# A nanobody against a charged surface of a DUF1617 protein

A surface that mixes opposite charges with exposed hydrocarbon poses an awkward chemical problem. A binder has to cover the greasy patches while compensating each charged group for the water it loses. The target here, a DUF1617 family protein from Bacillaceae, presented such a surface across its helices and a neighboring loop.

Target sequence: MQVTIKNAQIGQAIDLLFHLALKGKESRHRTKLIKLLAERLKEVEEQRKVLAEEYANKDGEEKPIIKDDKYEIGDQDAFQLDIQELYDEEIVIEGGDNQGMLETIKKVLDNCDKDFSGKEAVIYDYLCDQFEKGGNK

Starting nanobody (VHH): EVQLVESGGGLVKPGGSLRLSCAASGFTFDIYDMAWFRQAPGKEREFVSKIATDGDTNYADSVKGRFTISRDNAKNSLYLQMNSLRAEDTAVYYCARVDYDGTDETYIWGQGTLVTVSS

Predicted structure:
Amino acid sequence: MQVTIKNAQIGQAIDLLFHLALKGKESRHRTKLIKLLAERLKEVEEQRKVLAEEYANKDGEEKPIIKDDKYEIGDQDAFQLDIQELYDEEIVIEGGDNQGMLETIKKVLDNCDKDFSGKEAVIYDYLCDQFEKGGNK
Amino acid sequence: EVQLVESGGGLVKPGGSLRLSCAASGFTFDIYDMAWFRQAPGKEREFVSKIATDGDTNYADSVKGRFTISRDNAKNSLYLQMNSLRAEDTAVYYCARVDYDGTDETYIWGQGTLVTVSS
Repeated sequence: MQVTIKNAQIGQAIDLLFHLALKGKESRHRTKLIKLLAERLKEVEEQRKVLAEEYANKDGEEKPIIKDDKYEIGDQDAFQLDIQELYDEEIVIEGGDNQGMLETIKKVLDNCDKDFSGKEAVIYDYLCDQFEKGGNK
Repeated sequence: EVQLVESGGGLVKPGGSLRLSCAASGFTFDIYDMAWFRQAPGKEREFVSKIATDGDTNYADSVKGRFTISRDNAKNSLYLQMNSLRAEDTAVYYCARVDYDGTDETYIWGQGTLVTVSS
């Protein structure tokens, strides 16, 4: 079983998973998945910072110019394209040591009785789709 | 549900101090950058300070050296120590979770706490 999640969806996935009311093994496996996603989120935020520094205008000492906690971006269009590419990349969660966790979370999502609306419904449907695809592998 | 609840605002004389608190719930606090913003009557909401997950801090020039942001991840809490307060610091102060959504920053806001600096 192999599950992929776009970088753009990781934050909302963590929020959804956090709010699930679970006990025992389901709660432990949900927490393990959140930890993996949180590690990826930190990596993505670090890469976003690297891109911002790369595209930032520089001062006389070749240091990025920062105004009000924001990098002053020179080529905004190119920066936005590279950021979009980063956010379109996916974390790959392989089976092996994670197989039991992935199977547990698939069952949790499939059997979920919680009502979702708005953005929560969108992320819920997305996660269900990604775990369904992963179940075929 | 993500919730941010600010407290510690009040009336203080110029030169005084206040410590604001923000209690966070409904999300994994320690993986998000957190910030304080403020909004004076009739003005747009403005950046005050940010603290990253690694502890890096940033401040608006108008508060640098007077305000100190901190976080306690074990208590899911964000703090703002405000010293040497001035009349221009009068505003509603908002706790914010910083979300990086696609190519931009967005925020989830608290309800705010009023700080009034007056004689």

All structures and effects on binding were computed, not measured, and may be mistaken. Residues are numbered sequentially along each chain, without an antibody numbering scheme. Each round began from the best design so far, and its changes were carried forward only if the variant ranked higher.

## CDR1 and CDR3 along the helices

The first round made F27M in the binder's CDR1, where the phenylalanine had only grazed target D15 and F18. The predicted effect was stronger binding, and M27 was kept. The methionine merely brushed F18, so the contacts did not explain the gain, although a flexible chain may have fitted the loop more easily than a ring.

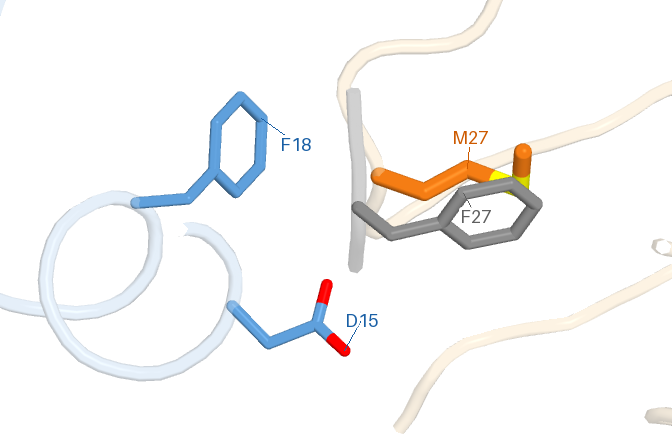
F27M beside target D15 and F18, with the old side chain in gray, the new one in orange and target residues in blue. Dashes in these pictures mark polar contacts in a single prediction; the discussion ignores those that don't recur across predictions.

Y100N replaced a CDR3 tyrosine that lay against target E45 and R48. By the prediction, it left the binder holding less tightly, so the tyrosine stayed. Asparagine still met R48 but no longer reached E45, and the hydrogen bond from the binder's G102 backbone to R48 disappeared. The shorter side chain probably gave the loop less support against the helix.

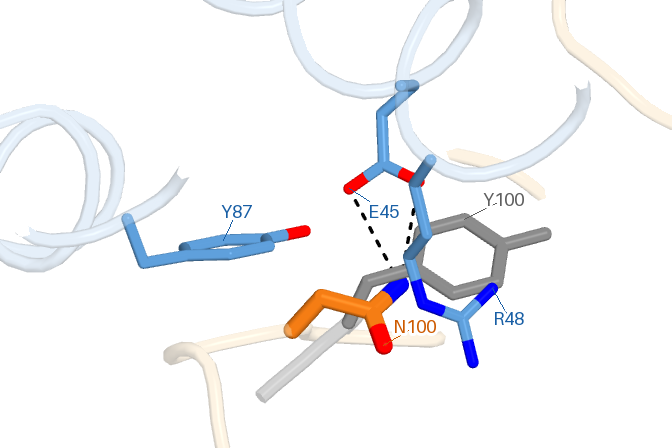
Y100N with target E45, R48 and Y87.

M27L and R97Q came together, altering the methionine near target F18 and a CDR3 arginine that formed a salt bridge with target D15. In this mutant, predicted binding was greatly diminished, and both changes were dropped. The complex could not be modelled reliably, so there were no new contacts to read. Loss of the charge pair was a plausible cause, but this round could not separate the two changes.

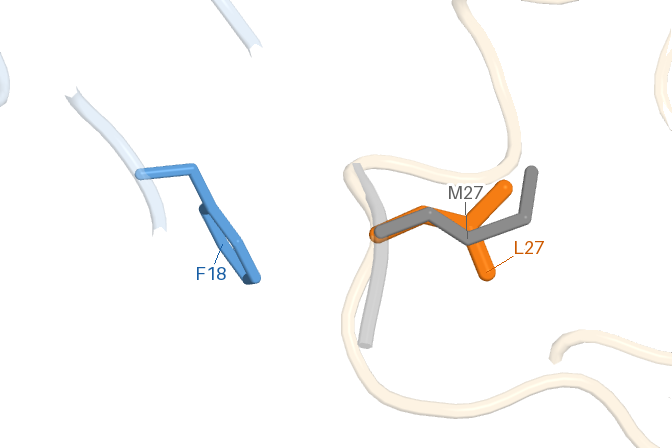
M27L with target F18.

T103E changed a CDR3 threonine that rested on target F79, Q80 and I83 while its backbone hydrogen-bonded to R48. The expected effect was weaker binding, and T103 remained. Glutamate kept Q80 and I83 but lost F79 and the hydrogen bond. A longer, charged side chain may have sat poorly on this partly hydrophobic patch.

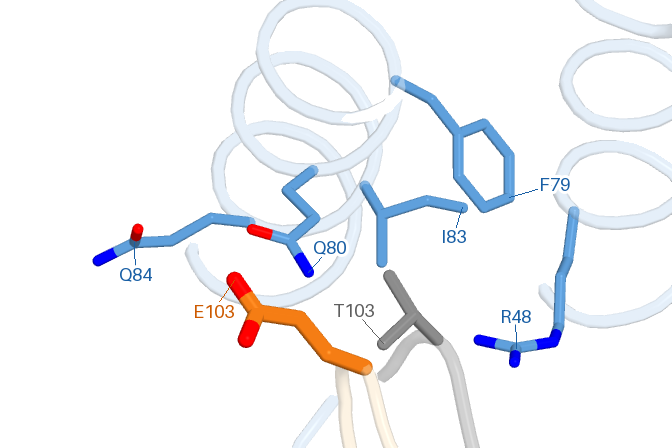
T103E among target R48, F79, Q80, I83 and Q84.

In CDR1, I31W replaced an isoleucine nestled against target I14 and A38. The calculation left the binder gripping far less tightly, and the change was set aside. No dependable binding arrangement emerged. The indole may simply have been too large for the space that isoleucine occupied.

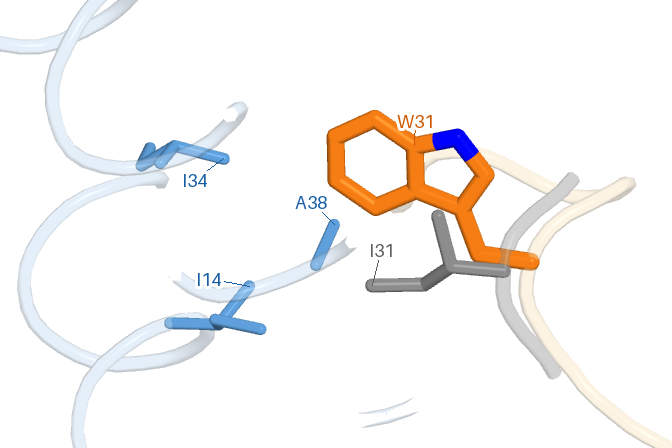
I31W with target I14, I34 and A38.

The next round paired M27Y, at the light contact with target F18, with T103F, at the threonine engaging target R48, F79, Q80 and I83. The mutant's modelled binding was sharply diminished, and neither change was kept. Y27 skimmed D15 and F18, while F103 retained the backbone bond to R48 and lay on I83 and Q84, away from F79 and Q80. Either ring could have been responsible.

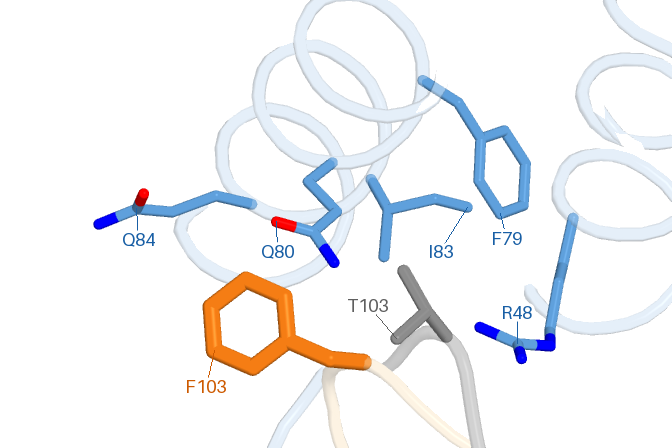
T103F among target R48, F79, Q80, I83 and Q84.

## CDR2 at the target loop, with the helical contacts alongside

T28I and N58R were made together. In CDR1, T28 had made only glancing contact with target I14, F18 and I34, and in CDR2, N58 had hydrogen-bonded to target D69. The computed effect was much stronger binding, and both changes were carried forward.

I28 settled against F18, while R58 formed a salt bridge with D69 and a hydrogen bond to target Y71. The binder's D104 also gained a backbone hydrogen bond to target R48. Hydrocarbon against an aromatic ring and a guanidinium against a carboxylate both made chemical sense, but their shares of the gain were unknown.

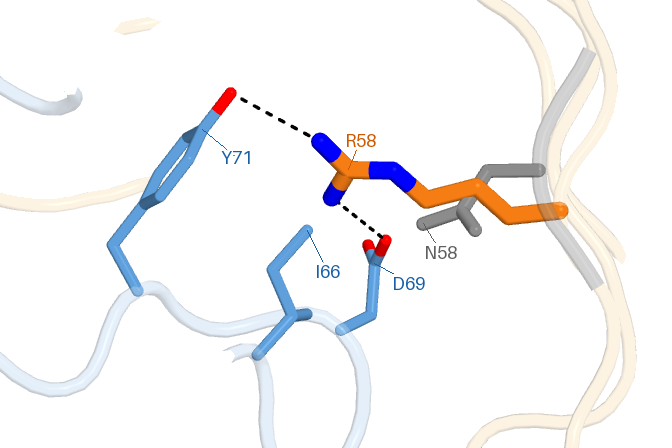
N58R with target I66, D69 and Y71.

R58K and T103W then altered the arginine holding target D69 and Y71, and the threonine on target F79, Q80 and I83. The pair was predicted to leave the binder much more loosely bound, and was discarded. K58 touched D69 with neither the salt bridge nor the bond to Y71. W103 kept its backbone bond to target R48 but traded F79 for Q84. Lysine may have lacked arginine's reach and spread of hydrogen-bond donors, though the bulky tryptophan could equally have caused the loss.

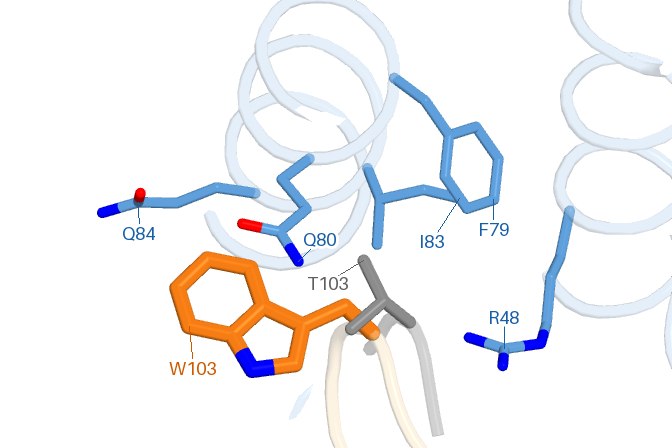
T103W among target R48, F79, Q80, I83 and Q84.

## Packing against the helices

Y100F removed just the hydroxyl from the binder's tyrosine on target E45 and R48. The predicted effect was much weaker binding, so Y100 was retained. The ring still met both residues, and binder Y32 now touched target L41, but the D104 backbone bond to R48 was lost. These contacts hardly accounted for so large a drop. Since asparagine had also fared poorly, the position may have needed both the ring's reach and a polar tip.

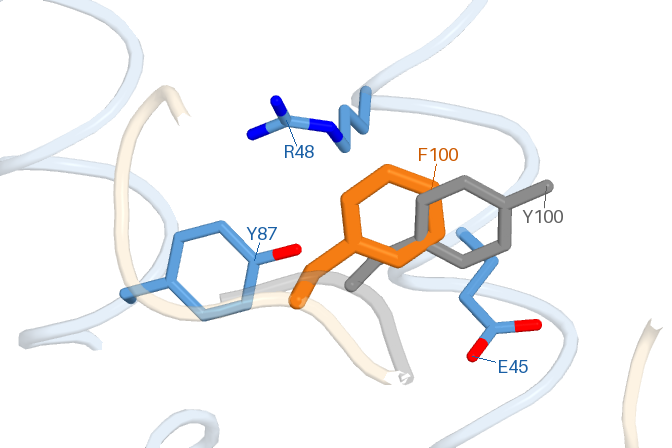
Y100F with target E45, R48 and Y87.

I31F put a phenyl ring in place of the isoleucine on target I14 and A38. In the model it left the binder holding far less tightly, and it was not kept. F31 preserved both contacts and added target I34, yet in CDR3, T103 lost target F79 and D104 lost its bond to R48. The binder's D33 also came near the like-charged target E45. The extra bulk probably shifted how the rest of the nanobody sat.

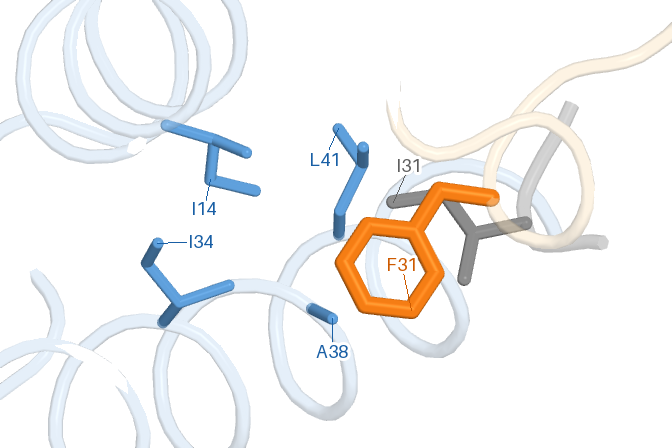
I31F with target I14, I34, A38 and L41.

## Charge pairs at target D69, K70 and D15

E105K reversed the charge of a CDR3 glutamate that formed a salt bridge with target K70 but lay close to the acidic D69. The mutant's computed binding was diminished, and E105 stayed. Lysine made a salt bridge with D69 and a hydrogen bond to its backbone, which looked attractive locally. However, the K70 pairing was gone, as were the contacts of binder T103 with F79 and binder D104 with R48. The exchange apparently cost more than it returned.

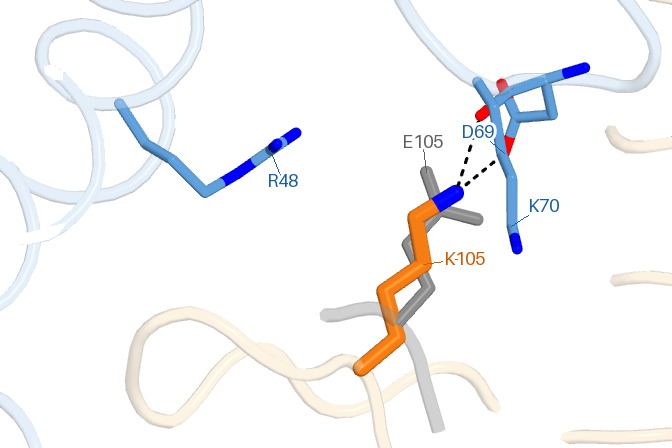
E105K with target R48, D69 and K70.

K50N removed a CDR2 lysine that lay against target D69 and paired with its charge. The expected result was far weaker binding, and the lysine was retained. Asparagine scarcely reached D69, and binder R58 lost its own salt bridge there too. New contacts elsewhere, including a salt bridge from binder D54 to target K49, did not compensate. K50 seemed to help hold the target loop where both basic residues could engage it.

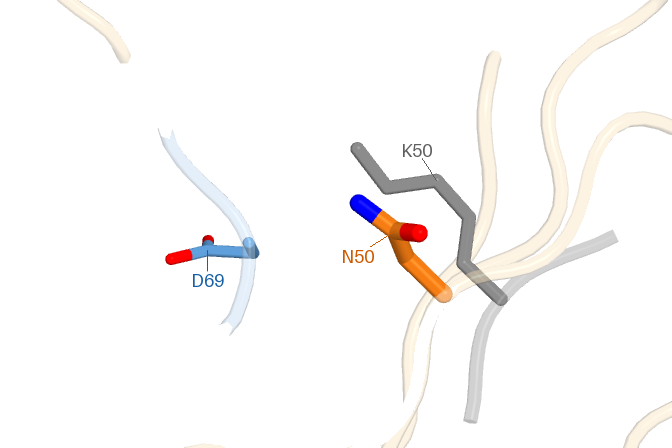
K50N with target D69.

R97K kept the positive charge of the binder arginine paired with target D15. It was predicted to leave the binder attached much less tightly, and was dropped. Lysine found no lasting contact with the target. Charge alone was apparently insufficient, and reaching D15 probably required arginine's length and forked head. This also made R97Q a stronger suspect in the earlier double change.

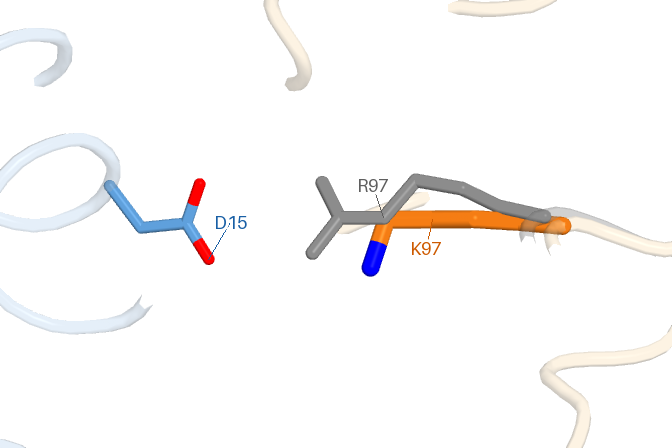
R97K with target D15.

K50Y and D104T together replaced the lysine paired with target D69 and the aspartate whose backbone bonded to target R48. Modelled binding of this mutant was greatly diminished, and neither change survived. Neither new residue held a steady contact, and binder T103 lost its hold on R48 and F79. Judging by K50N, the missing lysine may have been enough, but D104T was never tested alone.

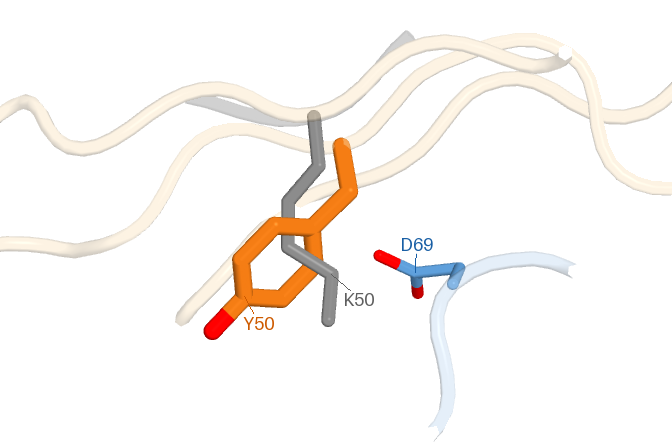
K50Y with target D69.

## The helical surface facing CDR1

I31R introduced a long, charged side chain where isoleucine met target I14 and A38. The computed effect was much weaker binding, and I31 remained. The nanobody adopted a different pose, with R31 against target L81. The original nonpolar patch presumably offered arginine neither enough room nor a countercharge.

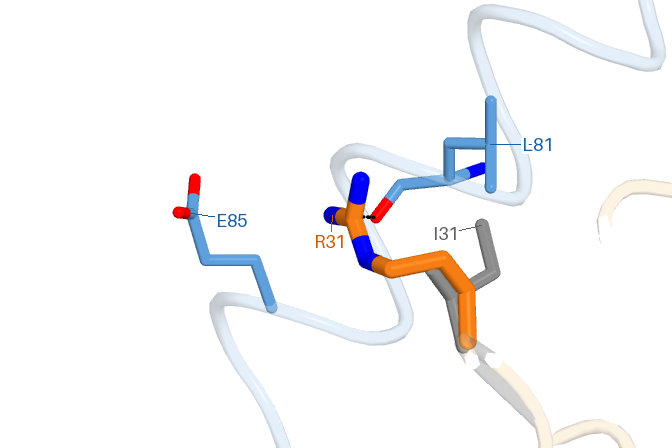
I31R with target L81 and E85, the old binder laid onto the new pose.

Y32R changed the adjacent tyrosine, which only brushed target G11, I14, D15 and L41. By the prediction it left the binder holding more tightly, and it joined the best design so far. R32 lay against G11, hydrogen-bonded to its backbone and formed a salt bridge with D15, giving that aspartate a second arginine partner. Binder I28 also reached target I34. These gains evidently outweighed the loss of the T103 contact with F79 and the D104 bond to R48, as far as the contacts could tell.

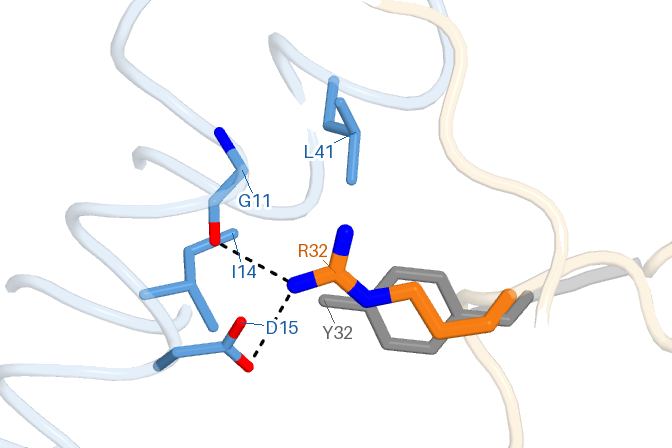
Y32R with target G11, I14, D15 and L41.

I31Y and Y107Q altered the isoleucine on target I14 and A38 and a CDR3 tyrosine that grazed target K70. The mutant's predicted binding was diminished, and both changes were left behind. Y31 kept A38 but lost I14, and Q107 had no persistent partner. The result fitted the other rings tried at position 31, although Y107Q may have contributed.

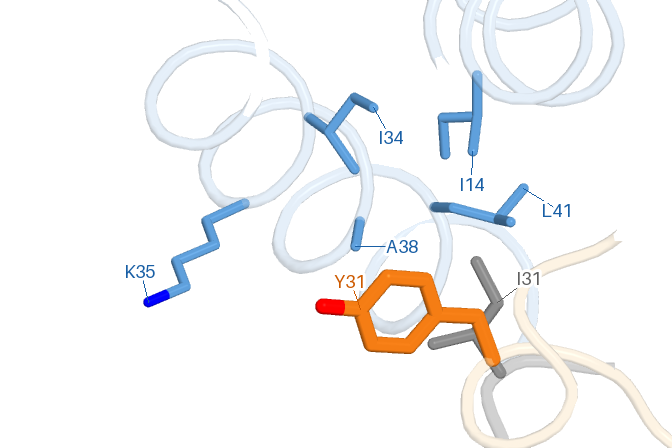
I31Y with target I14, I34, K35, A38 and L41.

## The interface as a whole

The best design overall carried F27M, T28I, Y32R and N58R. It was predicted to bind far more strongly than the starting nanobody, and its interface was modelled with confidence.

Its sequence: EVQLVESGGGLVKPGGSLRLSCAASGMIFDIRDMAWFRQAPGKEREFVSKIATDGDTRYADSVKGRFTISRDNAKNSLYLQMNSLRAEDTAVYYCARVDYDGTDETYIWGQGTLVTVSS

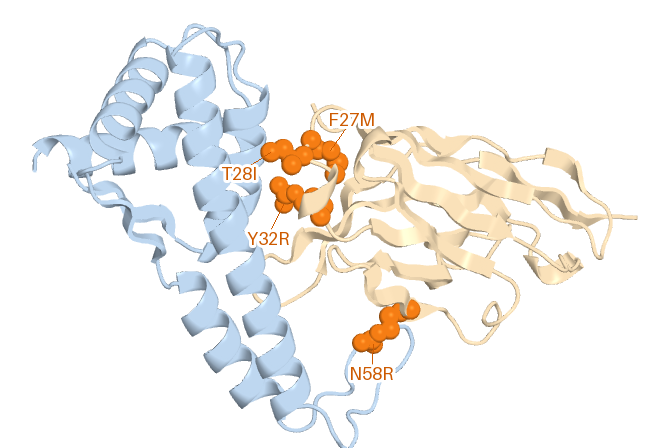
The whole final complex, with the target in pale blue, the binder in pale orange and the side chains that differ from the start as orange spheres.

The predictions favored a pair of basic side chains at each of two target aspartates: binder R32 and R97 at D15, and binder K50 and R58 at D69. On the nonpolar surface they favored compact aliphatic residues, with I28 on target F18 and I34, and I31 on target I14 and A38. Nearby, methionine was preferred to phenylalanine at binder position 27. CDR3 did best with tyrosine at 100 across target E45 and R48, a small threonine at 103 by Q80, and glutamate at 105 paired with K70. Backbone hydrogen bonds from binder E1 and G26 to target H19, and from G102 to R48, rounded out the interface.

The same predictions argued against rings or arginine at binder position 31, removing the charge at 50, lysine in place of R97, and losing the hydroxyl of Y100. They also disfavored glutamate at 103, lysine at 105 and, less certainly, aromatic residues at 103. Above all, they favored side chains whose length and shape suited the spot, since a new local contact could come at a greater cost elsewhere in the interface.